# A minibinder on the strand surface of a Shewanella AidA/PixA protein

The binder covered a surface of strands and bordering loops on an AidA/PixA family protein from Shewanella, where hydrophobic side chains lay among charged ones. It was a 77-residue minibinder that met this surface with three strands and a helix. All structures were computed, and the effects on binding are estimates that no experiment has tested.

Target sequence: MSEVIDVLIEMDLESMPELSQDKANPTKGLNNFIFLRVKDANGVTGQGGAELRIKGEVGDNVRWRSTSLSGNFEKSVVLYNFASQSSQGGEISTPALHGGVKNEKTLTTKIMTPEQGGLPLSTELIATPYNYMESNLEAHGTITYQFSFQVNDSGSGELIGYGTWDPFINIED

Starting binder: RVSPEDYDFDYDDADALALAVAFRLSDDLSLFNLFVRLGDDPVLVFFELDNGESDETVREYLEAAADEAIAYLRSRR

In silico complex, binder last:
Amino acid sequence: MSEVIDVLIEMDLESMPELSQDKANPTKGLNNFIFLRVKDANGVTGQGGAELRIKGEVGDNVRWRSTSLSGNFEKSVVLYNFASQSSQGGEISTPALHGGVKNEKTLTTKIMTPEQGGLPLSTELIATPYNYMESNLEAHGTITYQFSFQVNDSGSGELIGYGTWDPFINIED
Amino acid sequence: RVSPEDYDFDYDDADALALAVAFRLSDDLSLFNLFVRLGDDPVLVFFELDNGESDETVREYLEAAADEAIAYLRSRR
């Protein structure tokens, strides 16, 4: 039976250096600002880091969701490009965009999450359009993959820049 | 500088998932970013806790936030 593997990608967008304005040539070397998380059953090494190695089985689906540390309230991030290199035979389908934002620029709607202290928690939770990239794990092996991402100012919608990084997937039978 | 804290919170049942990442903001405060989904419907929850809170209290807050987020998502189906 196939499983869904959720990869949460959080980025410290405010601390990043100046980002490239060239979509074809995104800034590298951003690992200190990128934090990936999966549930422990799917983590191999590097939980909380930019080079997290996840594991899944052939037939599983991986979903990548990106957000800033402010929940995209100040600066927002959207994934826009994917590349992979397999070793020892791994294959995944080309990630497809699912959900939320219908705009081809893939701008993220601001998320409002009011917080009130104390237990039980009393919060106003706002469901907003939210997107993810989804791929199917197609063949046994190891994948190094690379996403590129676009950063925008959440208030104005103006482009801040482009970045990229490359984590890992192990695919088992 | 913001950095992740080592924190291991998973919440999983038949149709729901919650994951948390904690970041130390200062000597006194940490930020918890909680991702919750019910089926394909996500919500993000953000809150700060005093760094002096015990691991048990932190887990209680995270579980309460996940439960409230899931209840909210169910109410909207």

Each variant was built on the best design so far, called the reference, and compared with it. All mutations were in the binder.

## Strand 1 and its companions across the interface

The first variant combined F35G and Y61F. Binder Phe35, on strand 2, had rested against target Leu8 and Arg65, and Tyr61, on the helix, against target Gly118, Leu119 and Leu121. Judged against the reference, the pair was predicted to confer greatly diminished binding. No reliable pose emerged. Glycine removes the whole ring and favors strands poorly, so it seemed a likelier cause than the lost tyrosine hydroxyl, though neither was tested alone.

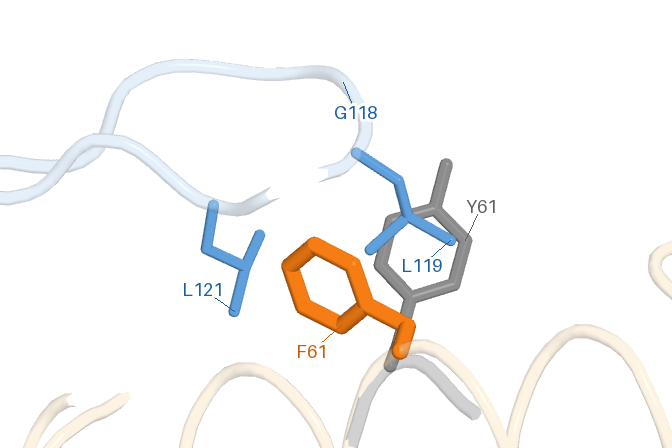
Y61F laid onto the reference pose near target Gly118, Leu119 and Leu121, with the old side chain gray, the new one orange and target residues blue. Only one of the repeated predictions is pictured each time, with dashes for its possible hydrogen bonds; the text goes by what most predictions agree on, which may be fewer bonds.

Next came L19W with A69M. Binder Leu19, on strand 1, had lain against target Val38 and Lys39, while Ala69 on the helix had no consistent partner. Placed in the reference, these mutations shifted predicted binding far downward. The complex could not be modeled with confidence. Tryptophan may have been too bulky for the site, but methionine could also have contributed.

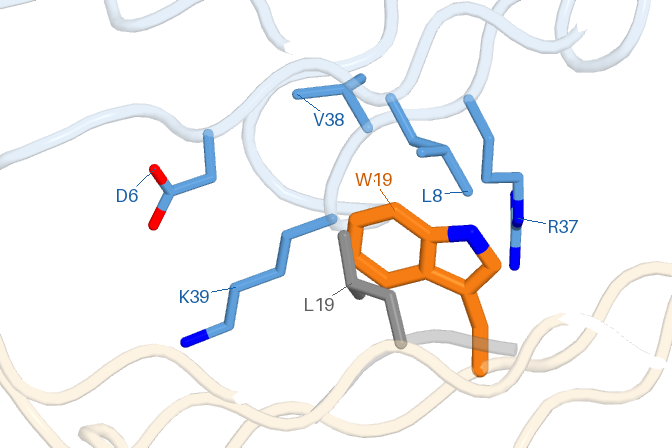
L19W among target Leu8, Arg37, Val38 and Lys39.

L19V alone shortened the same side chain beside target Val38 and Lys39. This variant was expected to bind much more loosely, and it had no dependable pose. Valine is hydrophobic and suits strands, so the result suggested that the position also needed leucine's reach or shape.

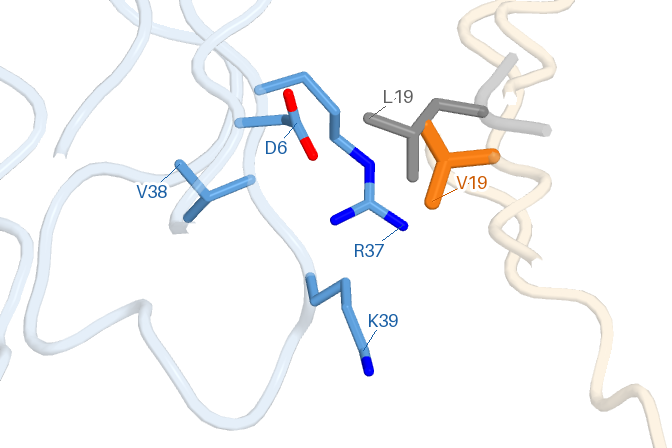
L19V near target Arg37, Val38 and Lys39.

L19Y put an aromatic ring at that site, and F46A removed one from strand 3, where Phe46 had covered target Leu69, Ser70 and Gly71. Against the reference, the pair conferred far weaker predicted binding. The binder's placement became uncertain. Either a poor fit at position 19 or the lost surface at 46 could have been responsible.

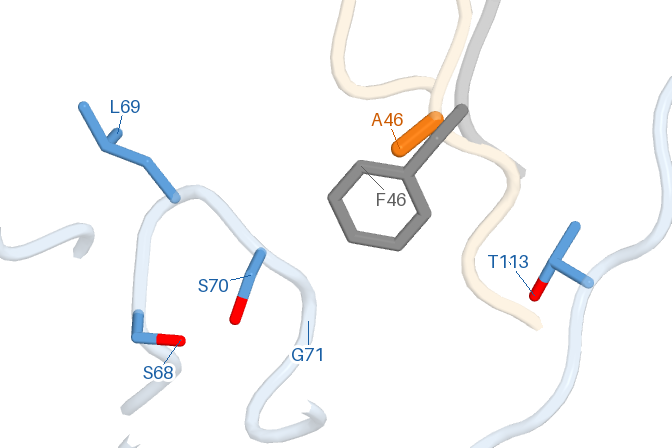
F46A laid onto the reference pose beside target Leu69, Ser70 and Gly71.

## Strand 3 and the helix

V45T changed a strand 3 residue with no regular target contact, and Y72L replaced a helix tyrosine that had leaned on target Leu125. Together they moved computed binding sharply in the unfavorable direction. No credible pose was found. Leucine may have fallen short of Leu125, or threonine's hydroxyl may have disturbed the binder's own packing.

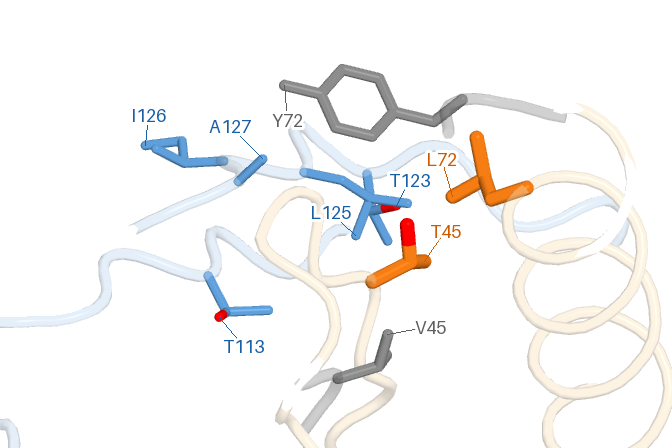
V45T and Y72L laid onto the reference pose, with target Thr123 and Leu125.

L44K and A64E introduced two charges. Binder Leu44 on strand 3 had only grazed target Thr67, and Ala64 on the helix had sat against target Leu119. The variant was predicted to bind far more loosely. It gave no trustworthy pose, perhaps because one of the charges was partly buried without a partner.

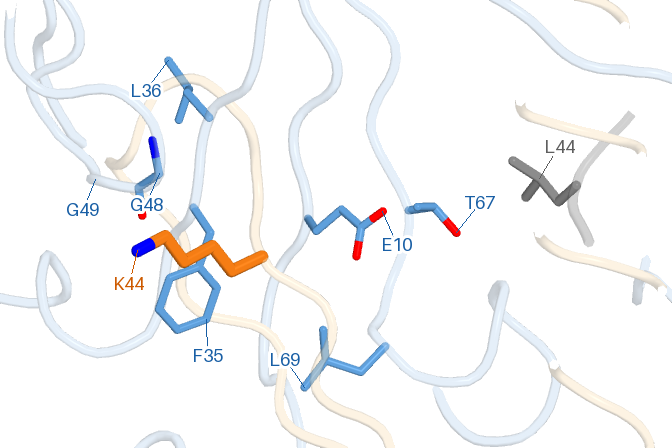
L44K laid onto the reference pose near target Phe35, Thr67 and Leu69.

E60N and A64V both lay on the helix by target Leu119, which Glu60 had brushed and Ala64 had contacted. Compared with the reference, they conferred about the same predicted binding. Neither new residue kept a steady contact, suggesting that these positions contributed little. The starting design remained the reference.

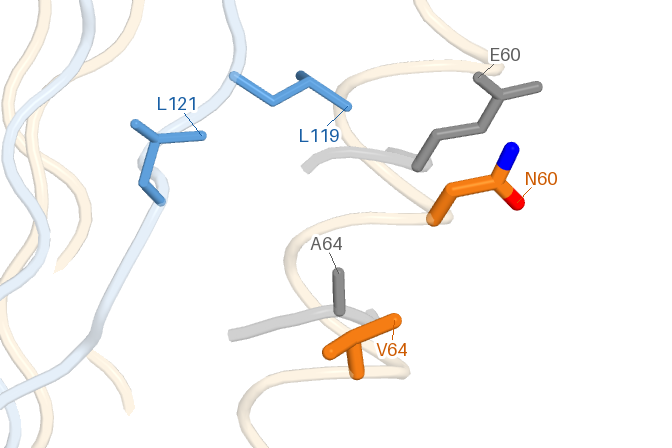
E60N and A64V near target Leu119 and Leu121.

## The strands facing target Asp6 and Glu10

L19I was paired with R37N. Binder Leu19 had touched target Val38 and Lys39. Binder Arg37, on strand 2, had formed a salt bridge with target Asp6 while lying near the like charge of target Arg65. In the reference, these mutations shifted predicted binding unfavorably. Ile19 contacted target Arg37 and Val38 but lost Lys39, and Asn37 hydrogen-bonded to Asp6. The altered packing, the loss of the charge pair, or both probably outweighed any relief from repulsion.

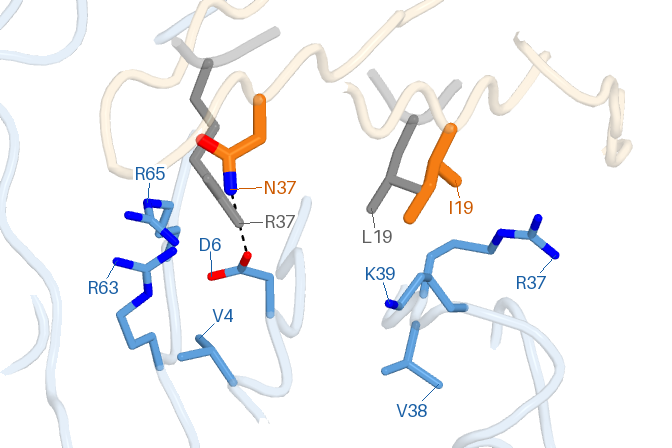
L19I and R37N with target Asp6, Arg37, Val38, Lys39 and Arg65.

L19Q and F23L both altered strand 1, where Leu19 had met target Val38 and Lys39, and Phe23 had spread over target Glu10, Phe35 and Leu69. Much looser binding was predicted for this pair, and no pose was well supported. A polar amide at 19 would fit that position's apparent sensitivity, although the smaller residue at 23 was not tested separately.

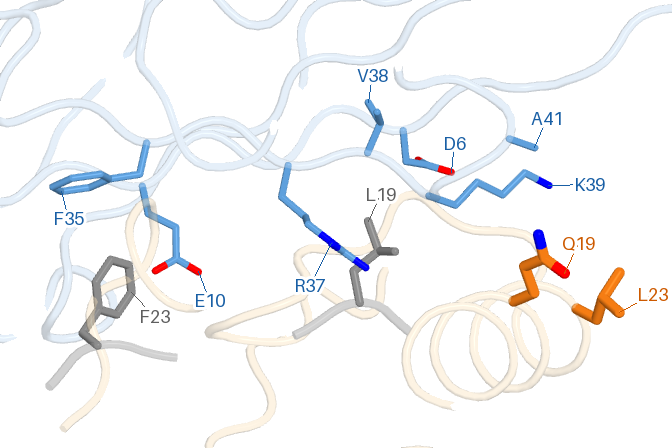
L19Q and F23L laid onto the reference pose, with target Glu10, Phe35, Val38 and Lys39.

V21L lengthened a strand 1 residue that had touched only target Arg37, and F46I replaced the ring over target Leu69, Ser70 and Gly71. Judged against the reference, they conferred improved binding in the model. Leu21 reached target Leu8, Glu10 and Phe35 as well as Arg37, whereas Ile46 kept only Ser70. Fuller packing at 21 was a plausible explanation, though the mutations were not separated. Both were carried forward in the new reference.

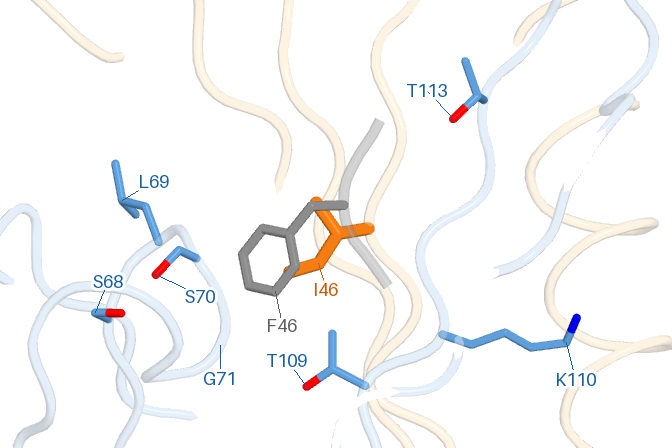
F46I beside target Leu69, Ser70 and Gly71.

N33H changed a strand 2 residue that, in this reference, lay against target Glu10 and hydrogen-bonded to both it and the backbone of target Leu69. The mutation shifted predicted binding favorably. His33 preserved those interactions and also packed against Leu69, so its ring probably added surface without sacrificing polar partners. Elsewhere, binder Leu19 gained target Leu8 and binder Phe35 gained target Tyr130, while Ile46 left Ser70. This variant became the reference.

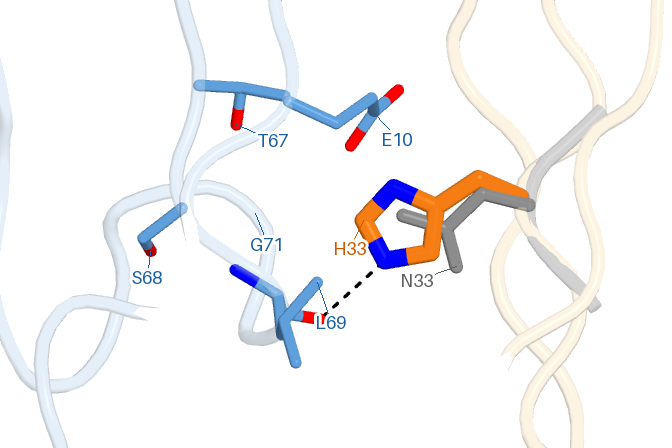
N33H with target Glu10 and Leu69.

F23N exchanged the ring over target Glu10, Phe35 and Leu69 for a small amide. The variant was computed to bind far more loosely, and its pose could not be established. Because this was the only mutation, it suggested that position 23 needed a sizeable nonpolar side chain.

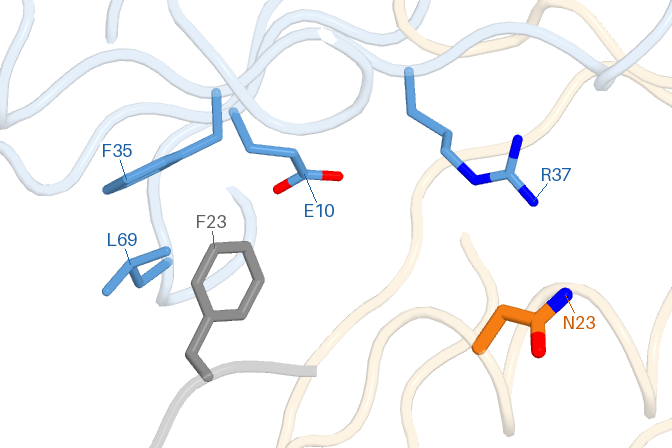
F23N laid onto the reference pose near target Glu10, Phe35 and Leu69.

## Strand 1 and the edges of the interface

L19K came with A64L. Binder Leu19 now contacted target Leu8, Val38 and Lys39, and Ala64 no longer had a stable partner. Relative to the reference, the pair conferred greatly reduced predicted binding. No convincing pose remained. Lysine would bring a positive charge to a hydrophobic contact near target Arg37 and Lys39, making it the likelier, though unproven, cause.

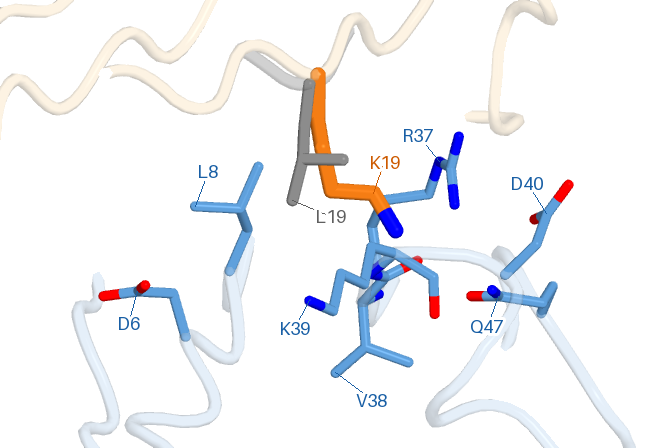
L19K laid onto the reference pose among target Leu8, Arg37, Val38 and Lys39.

Y7V altered a loop residue that had just skimmed target Arg37, and F23L replaced the ring against target Glu10, Phe35 and Leu69. Placed in the reference, they shifted modeled binding favorably. Val7 still only skimmed Arg37, and Leu23 kept only Phe35. Binder Val2 gained target Asp12, and binder Asp12 formed a salt bridge with target Lys39, which binder Leu17 no longer touched. Binder Asp6 lost both a salt bridge with target Arg37 and a repulsive approach to target Asp40.

The contacts at the mutated sites did not explain the gain, though rearrangement of the binder's N-terminal loop may have contributed. Leucine was evidently acceptable at 23 in this background, which pointed toward glutamine as the trouble in the earlier L19Q and F23L pair. Y7V and F23L both joined the reference.

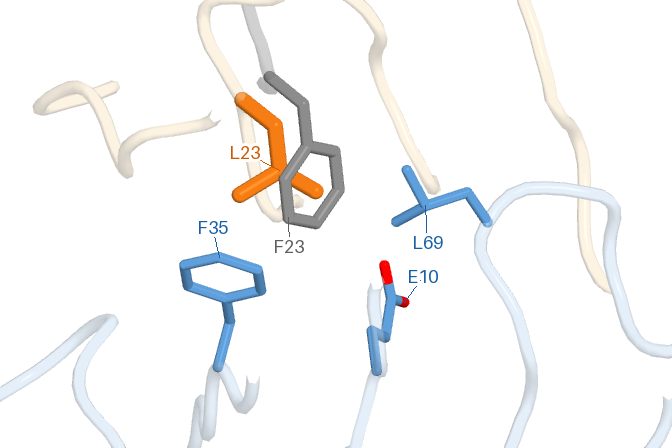
F23L near target Glu10, Phe35 and Leu69.

A64Y put a large ring on the helix, where alanine had no persistent target contact. The variant was predicted to bind about as well as the reference. Tyr64 reached target Leu121, binder Pro42 met target Tyr130, and binder Glu60 met target Leu119. Binder Arg37 traded proximity to target Arg63 for proximity to Arg65. Extra contact at this edge apparently brought little, and the mutation was not retained.

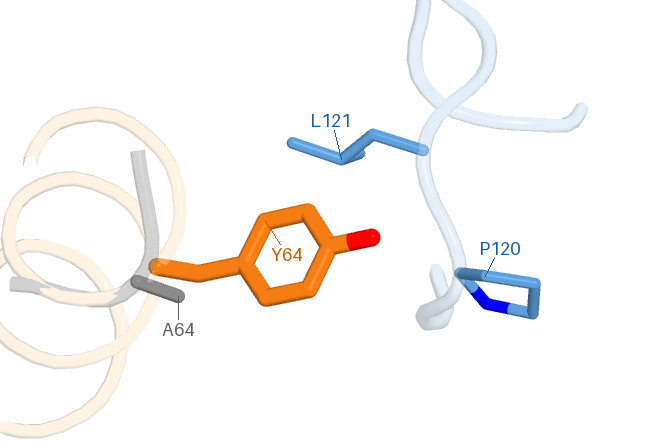
A64Y beside target Pro120 and Leu121.

## The interface as a whole

The best design carried Y7V, V21L, F23L, N33H and F46I. Its predicted binding was far better than that of the starting design, and its interface was modeled with confidence.

Final binder: RVSPEDVDFDYDDADALALALALRLSDDLSLFHLFVRLGDDPVLVIFELDNGESDETVREYLEAAADEAIAYLRSRR

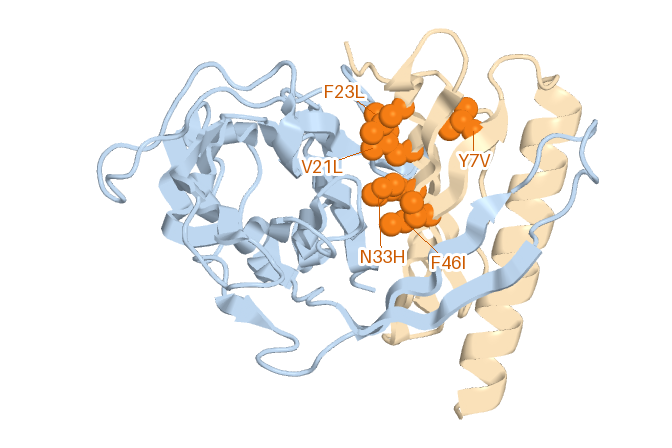
The final complex, with the target pale blue, the binder pale orange and side chains that differ from the start as orange spheres.

The predictions favored a row of hydrophobic side chains on binder strand 1: leucine at 19 against target Leu8, Val38 and Lys39, leucine at 21 across Glu10, Phe35 and Arg37, and leucine or phenylalanine at 23 against Phe35. Between them, the backbone of binder Ala20 hydrogen-bonded to target Arg37. On strand 2, histidine at 33 was favored for combining packing with hydrogen bonds to target Glu10 and the Leu69 backbone.

Binder Phe35 over target Leu8, Arg65 and Tyr130, binder Arg37 paired with target Asp6, and binder Tyr72 on target Leu125 appeared worth keeping, although each was changed only alongside another mutation. Position 46 did not need a ring, and position 64 accepted valine or tyrosine without predicted benefit. The predictions argued most clearly against shortening Leu19 or placing asparagine at 23. Less directly, they disfavored aromatic, polar or charged residues at 19, and adding charges at 44 and 64 together.